A tryptophan stood out on a mostly helical patch of the target, a bacterial DUF721 domain-containing protein, in the company of valines, lysines and glutamates. The binder designed against this patch was a nanobody (VHH) of 123 residues. All structures and binding outcomes described here were computed, and none was measured.

Target sequence: MEKLNQSIKTLLNNHGLEKGVQQNTAVVVWDAVVGEKVSQNTKPISVEHGVITVSVSNPTWRQELLFKQQDIIKQLNNKLGKNTIKEIRFI

Starting nanobody: QVQLVESGGGLAQAGGSLRLSCAASGRTFSSYSMAWFRQPPGKEREFVAAGGDAGQPPYYADSVKGRFTISRDNAKNTVYLQMNSLKPEDTAVYYCAATSGIGWSHEDFYDYWGQGTQVTVSS

This is the structural model for those sequences.
Amino acid sequence: MEKLNQSIKTLLNNHGLEKGVQQNTAVVVWDAVVGEKVSQNTKPISVEHGVITVSVSNPTWRQELLFKQQDIIKQLNNKLGKNTIKEIRFI
Amino acid sequence: QVQLVESGGGLAQAGGSLRLSCAASGRTFSSYSMAWFRQPPGKEREFVAAGGDAGQPPYYADSVKGRFTISRDNAKNTVYLQMNSLKPEDTAVYYCAATSGIGWSHEDFYDYWGQGTQVTVSS
Repeated sequence: MEKLNQSIKTLLNNHGLEKGVQQNTAVVVWDAVVGEKVSQNTKPISVEHGVITVSVSNPTWRQELLFKQQDIIKQLNNKLGKNTIKEIRFI
Repeated sequence: QVQLVESGGGLAQAGGSLRLSCAASGRTFSSYSMAWFRQPPGKEREFVAAGGDAGQPPYYADSVKGRFTISRDNAKNTVYLQMNSLKPEDTAVYYCAATSGIGWSHEDFYDYWGQGTQVTVSS
């Protein structure tokens, strides 16, 4: 079972499927990191090459999120268990 | 839902100390980030302090850095603000605030608020 399980993980990584699962997990953990009020007013759109793109409608919120960007990245990666996110892009 | 009640406000002399308490009731206290804000007379409400939990070091407004200390006691569902070296400009109504997730320095990010406690510092 262990040998088969390891082969499956290797196959997923080699074909990029593990990355897609990690990116979806990063979107889900966004809500946990920023909290309910912020998550209701932000929208994670995508994760590509370690960059999470987040839509933010309120300019005041954009400024605060930018101010806290490094803390948010740290907490996202802490919940992911690895350094997956390198940058947040606010649009 | 979370209910917050501040206490410990009152009169102090310049250079003195006060300790504010914010008791939280309701669901899961440990999953909330807590902050202190204040509203000086005739001014907008402003950030004072936040953090101090396992995931976030405490951080402070520049005007109180080195003088105020935020702390929490999860067993008592209480957050504290130790206010030392008080100045007359610290006179304000002090509010406790709570939100899920990480703490923030802008009041718009907080879901729950206490009623406030008055702090008056005389020279």

Residues are numbered sequentially along each chain, without an antibody numbering scheme. In the starting model, the binder's third complementarity-determining region, CDR3, supplied most of the interface. Its W104 lay among target V34, V38, E64, L65, K68 and I72, and its F109 rested against target V38, W61 and E64. From CDR2, binder G55 and Y59 hydrogen-bonded to target Q75 and K68, respectively. Each variant was made from the current lead, the best design up to that point, and compared with it. All edits were to the binder.

G55H/S100Q made predicted binding no different, and the starting design remained the current lead. Position 55 still bonded to target Q75, through backbone atoms that histidine shares with glycine. In CDR3, glutamine lost the serine's hydrogen bond to the backbone of target E36. Nearby contacts shifted too, and a new bond from binder Q56 to target D71 may have helped offset the loss.

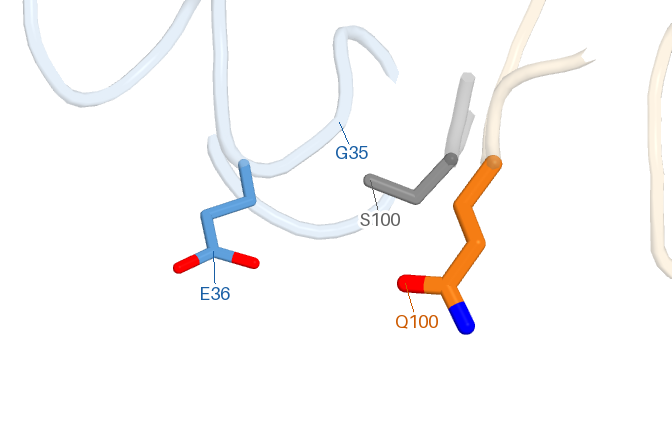
S100Q beside target G35 and E36, with the old side chain in gray, the new one in orange and target residues in blue. Each close-up shows one of several predicted models, with close polar atoms joined by dashes; the description keeps to bonds found in a majority of the models.

The S100L/I102K variant was predicted to bind the target far less avidly than the current lead, and it could not be placed reliably. Binder I102 had rested on target V33, with a hydrogen bond joining their backbones. Lysine brought a charge to this nonpolar contact, while leucine lacked the hydroxyl that had reached target E36. Either could have been responsible.

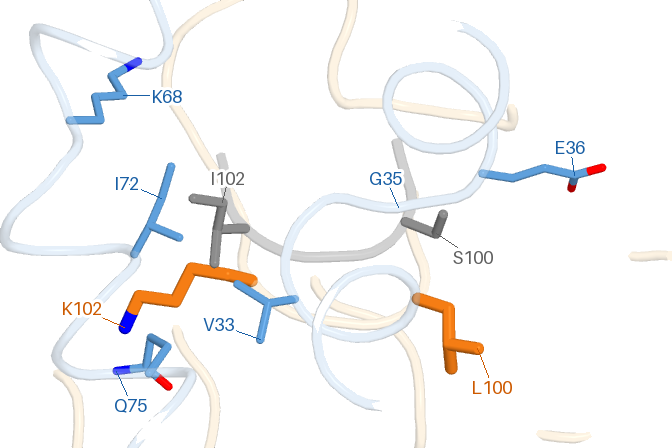
I102K and S100L with target V33, E36, K68 and I72.

W104E/H106A/Y110L greatly weakened predicted binding and left no trustworthy model of the complex. Glutamate replaced the large ring in a mostly hydrophobic pocket, next to the acidic target E64. Alanine removed the ring that had lain on target T60 and E64, whereas binder Y110 had only grazed target K37. W104E was the likeliest cause, although it was not tested alone.

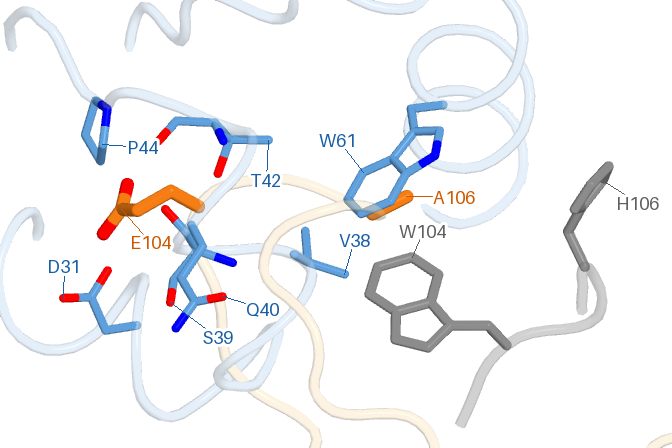
W104E and H106A, with the variant laid onto the earlier design's pose, shown with target residues including V38, Q40 and W61.

S100T/Y112N made predicted binding stronger, and this variant became the current lead. Threonine kept the hydrogen bond to the backbone of target E36 and added a methyl group, which may have steadied the loop. Position 112, also in CDR3, had no lasting target contact before or after. The contacts therefore did not explain the gain.

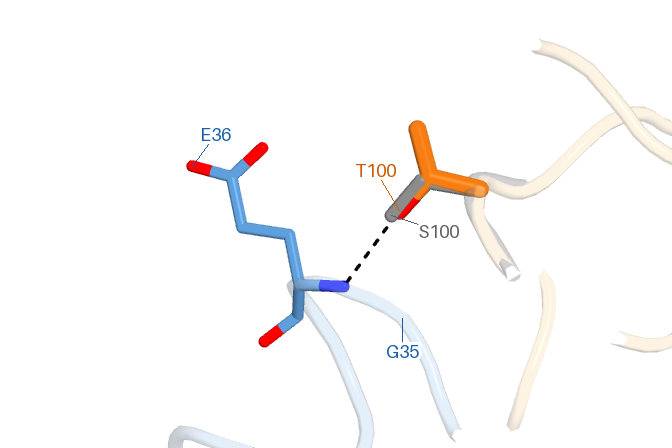
S100T beside target G35 and E36.

The G101P/S105N variant was expected to bind far less avidly than the current lead, and its position on the target was uncertain. Binder G101 had skimmed target residues A32 to G35, where proline may have forbidden a backbone shape open to glycine. Binder S105 had bonded to target E64 through both backbone and hydroxyl, a geometry that the longer asparagine might not reproduce.

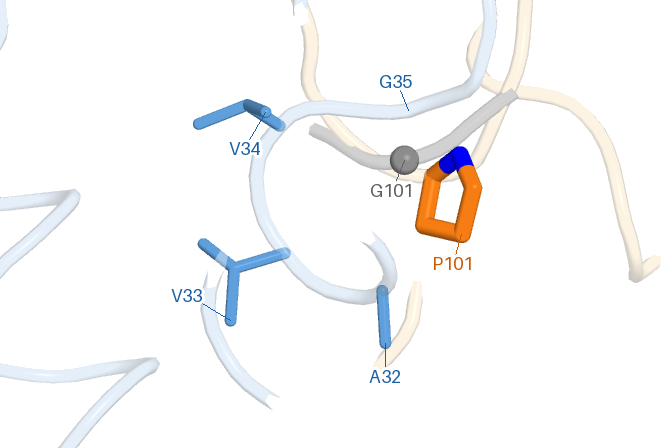
G101P near target A32, V33, V34 and G35, with the variant laid onto the earlier design's pose.

G55S/S105N/F109W sharply weakened computed binding, with no dependable arrangement of the two proteins. A second large loss involving S105N cast suspicion on disturbing the bonds to target E64. However, tryptophan could also have crowded the phenylalanine's place beside target W61, and serine could have restricted the CDR2 backbone near target Q75.

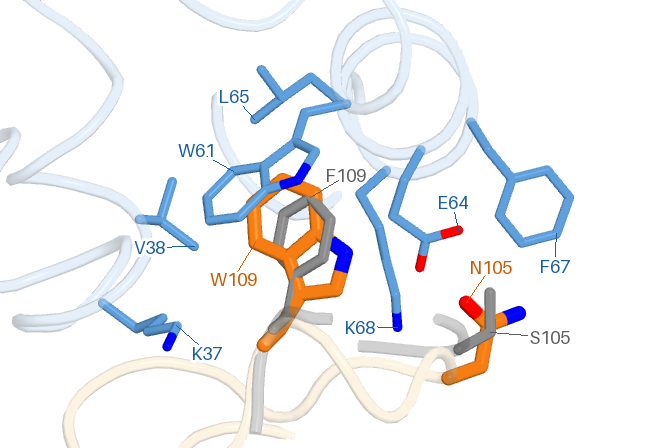
F109W and S105N with target V38, W61, E64 and K68.

Y59H/T99V made predicted binding weaker. Binder Y59 had hydrogen-bonded to target K68, whereas the shorter histidine leaned on target F67 instead. In CDR3, valine gave up the threonine's faint contact with target K37. Losing the hydrogen bond seemed the more probable cause, since a tyrosine hydroxyl is a good partner for a lysine's amino group.

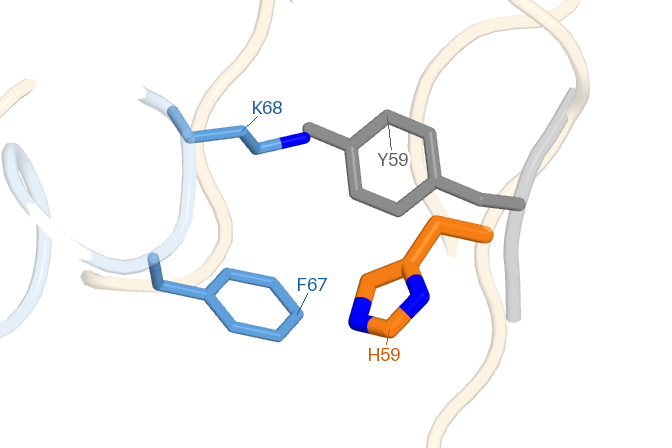
Y59H with target F67 and K68.

The T100E/S105T/D111G variant was predicted to bind less avidly than the current lead. Glutamate replaced the bond to the backbone of target E36 with a negative charge near that acidic residue, and glycine removed the CDR3 side chain that had lain against target K37. Threonine at 105 preserved the bonds to target E64, which pointed toward the other two edits.

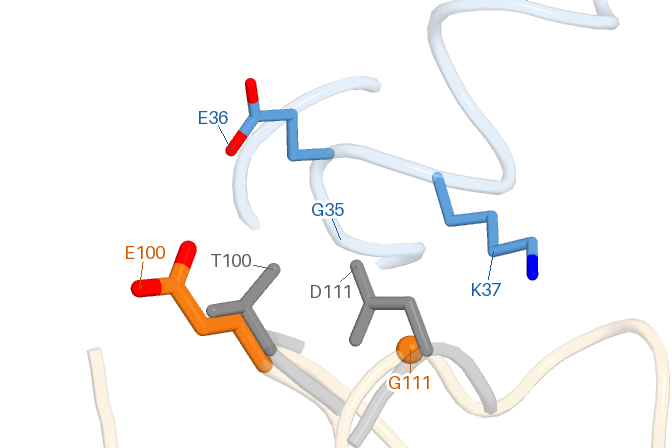
T100E and D111G beside target G35, E36 and K37.

Y59F/Y110R severely weakened predicted binding, and no convincing complex emerged. Phenylalanine lacked the hydroxyl that had bonded to target K68, and arginine put a positive charge at a position bordering target K37. A missing hydrogen bond and charge repulsion were both plausible, but could not be separated.

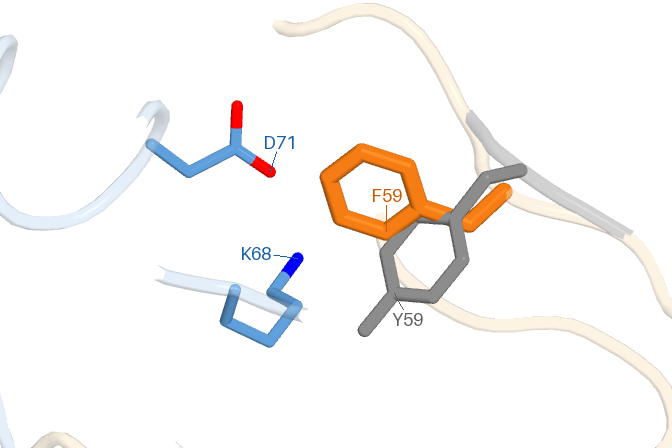
Y59F near target K68 and D71, with the variant laid onto the earlier design's pose.

G103P/W104Y made modelled binding stronger, and both edits passed into the current lead. Tyrosine retained the packing against target V38, E64, L65 and K68 and added a hydrogen bond to the backbone of V34, apparently suiting a pocket with a polar edge. It no longer reached target I72, but binder I102 now packed there and on K68. Proline made a backbone hydrogen bond to target K68, which G103 had only brushed in the preceding lead, and may also have stiffened the loop.

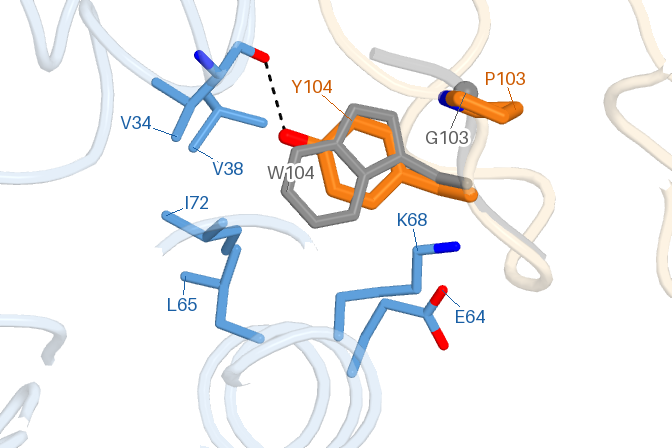
W104Y and G103P among target V34, V38, E64, L65, K68 and I72.

The G101Y/F109S variant was predicted to bind far less avidly than the current lead. Serine was too small to replace the phenylalanine's packing against target V38, W61, E64 and L65. The new tyrosine lay on target A32, V34 and G35, but its binder neighbours T100, I102 and P103 lost their hydrogen bonds to the target. The added packing may have come at the price of displacing the loop.

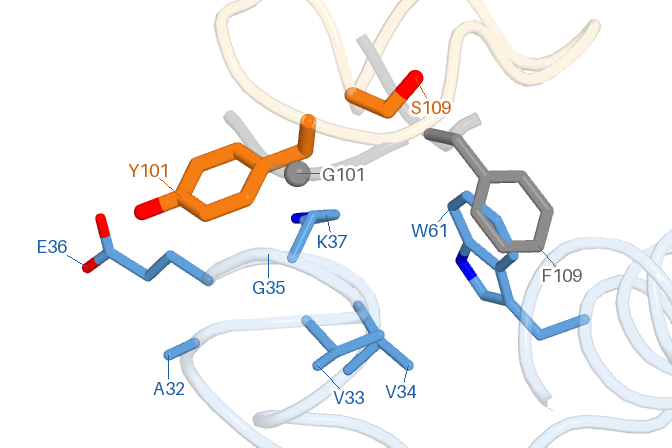
G101Y and F109S with target A32, V34, G35, K37 and W61.

G101S/Y104A greatly weakened predicted binding, leaving the nanobody without a reliable placement. Alanine could neither fill the pocket around target V38 and L65 nor bond to the backbone of V34. That probably mattered most, although serine also added bulk where glycine had passed close to target G35.

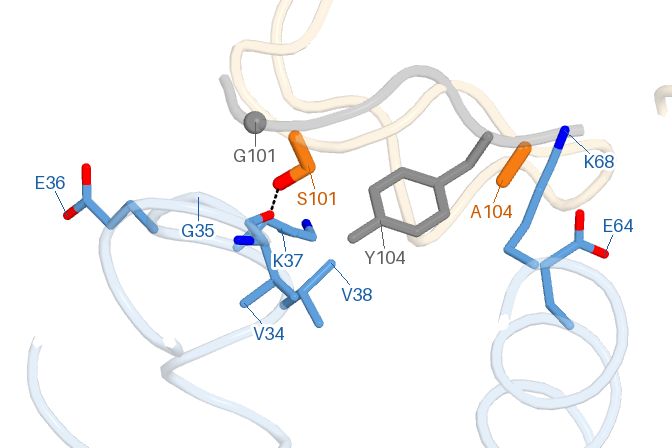
Y104A and G101S with target V34, G35, V38, E64 and K68.

Q56D/T100G/P103S made computed binding no different, and the edits were not kept. In CDR2, aspartate exchanged a glancing contact with target Q75 for a place near the like-charged D71. Glycine lost the bond to target E36, and binder Y104 slipped off target L65, while serine preserved the backbone bond to K68. The contacts did not reveal why these apparent costs were tolerated.

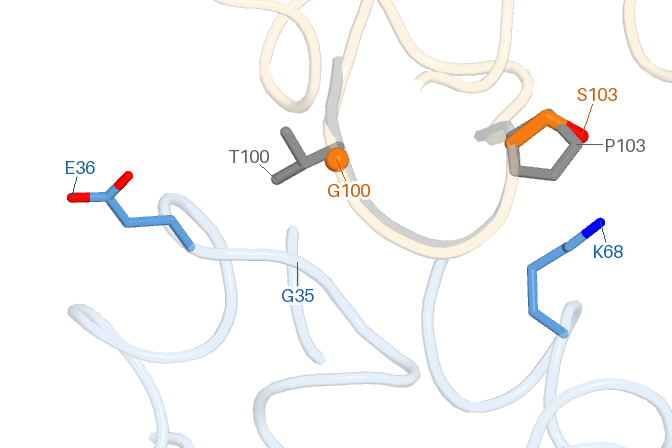
T100G and P103S with target G35, E36 and K68.

The Y104E/S105H variant was expected to bind much less avidly than the current lead, and it yielded no credible binding geometry. Glutamate again replaced an aromatic ring with a negative charge near target E64. Histidine, meanwhile, substituted a bulky ring for the small hydroxyl that had bonded to that same residue, so both edits may have contributed.

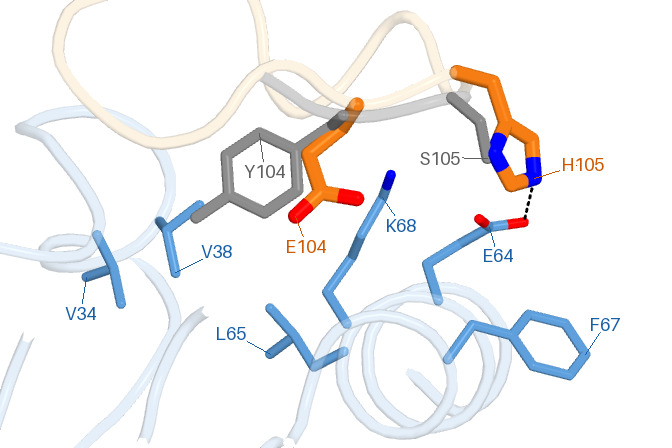
Y104E and S105H among target V34, V38, E64, L65 and K68.

G55R/P103D/Y104W left predicted binding essentially unchanged, and the current lead stood. Arginine, like the glycine it replaced, hardly reached target Q75. Aspartate kept the backbone bond to target K68 and added a salt bridge, and binder Q56 also bonded to that lysine. Tryptophan regained target I72 but lost the hydrogen bond to V34. Gains and losses may have cancelled, and the pocket appeared to accept either aromatic ring.

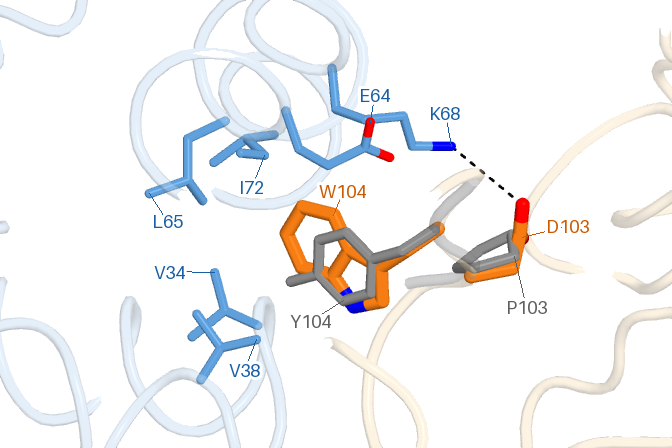
Y104W and P103D among target V34, V38, E64, K68 and I72.

Y59W/I102Y/D111S made predicted binding far weaker. Tryptophan settled on target K68, which Y59 had by then only skimmed. Tyrosine at 102 kept the backbone bond to target V33 and bonded to D71, but abandoned the isoleucine's packing on V33 and I72. Serine scarcely reached target K37, where aspartate had packed. Binder P103 and Y104 also lost their hold on target K68, and binder D108 its bond to K37, suggesting that the larger rings had unsettled CDR3.

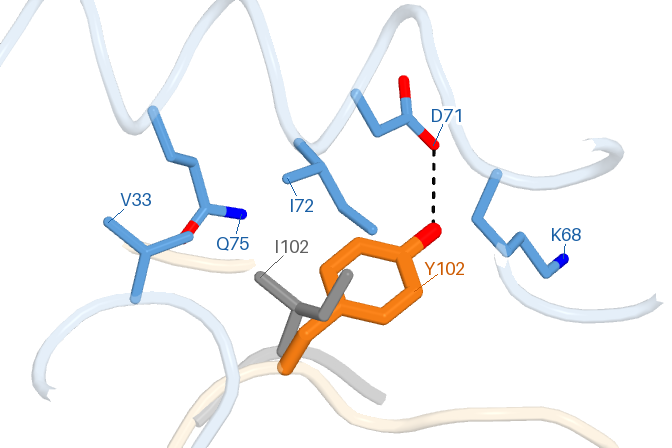
I102Y with target V33, K68, D71, I72 and Q75.

The A54E/Q56F/F109L variant was predicted to bind more avidly than the current lead, and took its place. In CDR2, phenylalanine packed against target Q75, which glutamine had only grazed, while position 54 remained without a steady contact. Leucine lost target L65 but kept a hydrophobic surface against V38, W61 and E64. Nearby, binder D108 gained packing on target W61, and binder Y110 a backbone bond to target K37, although binder D111 now approached the like-charged target E36. The smaller leucine may have let the loop settle, but no edit could be credited individually.

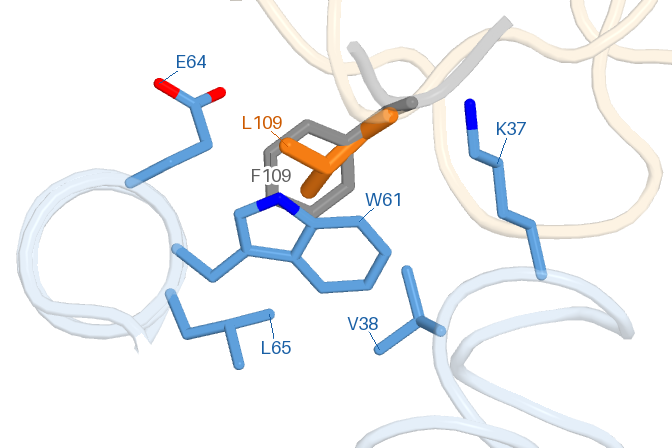
F109L with target K37, V38, W61, E64 and L65.

T100K/D108M weakened predicted binding. Lysine lost the threonine's bond to the backbone of target E36 and, despite its opposite charge, formed no salt bridge with it, merely brushing A32 and G35. Methionine kept the backbone bond to target K37 and the packing on W61, and also reached T60. The change at 100 was thus the more likely cost.

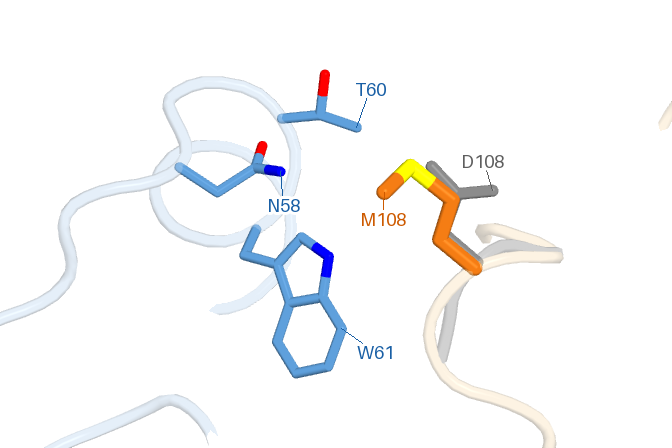
D108M beside target N58, T60 and W61.

The best design overall carried A54E/Q56F/S100T/G103P/W104Y/F109L/Y112N. It was predicted to bind far better than the starting nanobody, and its interface was modelled with confidence.

Final nanobody: QVQLVESGGGLAQAGGSLRLSCAASGRTFSSYSMAWFRQPPGKEREFVAAGGDEGFPPYYADSVKGRFTISRDNAKNTVYLQMNSLKPEDTAVYYCAATTGIPYSHEDLYDNWGQGTQVTVSS

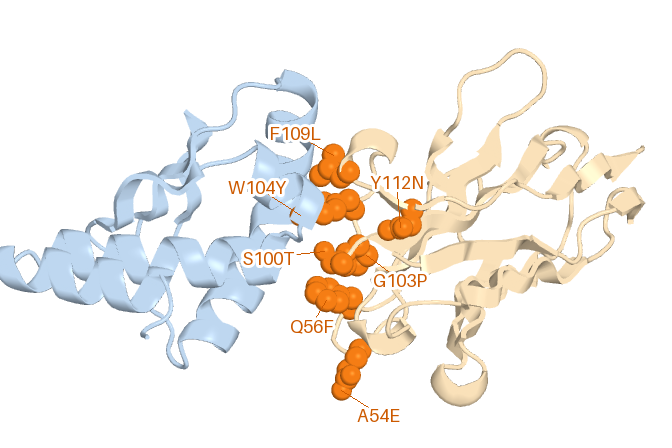
The whole final complex, with the target in pale blue, the binder in pale orange and the side chains that differ from the start as orange spheres.

The predictions favored a binder whose CDR3 covered the target's nonpolar patch with well-sized side chains. These were tyrosine or tryptophan at 104, against target V34, V38 and L65; leucine or phenylalanine at 109, against target W61; and isoleucine at 102, near target V33 and I72. Around this core they favored small hydroxyl residues, with serine at 105 for target E64 and, less strictly, threonine at 100 for the backbone of target E36. Glycine was retained at 101, while proline, serine and aspartate at 103 all supported a backbone bond to target K68. In CDR2, the favored design offered tyrosine at 59 to target K68 and phenylalanine at 56 to target Q75.

Because edits always came in groups, the cautions remained inferences. Predicted binding fell in variants with an acidic or tiny residue at 104, serine or tryptophan at 109, lysine or tyrosine at 102, asparagine or histidine at 105, leucine or a charge at 100, or any tested replacement of G101 or Y59. The predictions favored added packing only where the backbone hydrogen bonds between CDR3 and the target survived.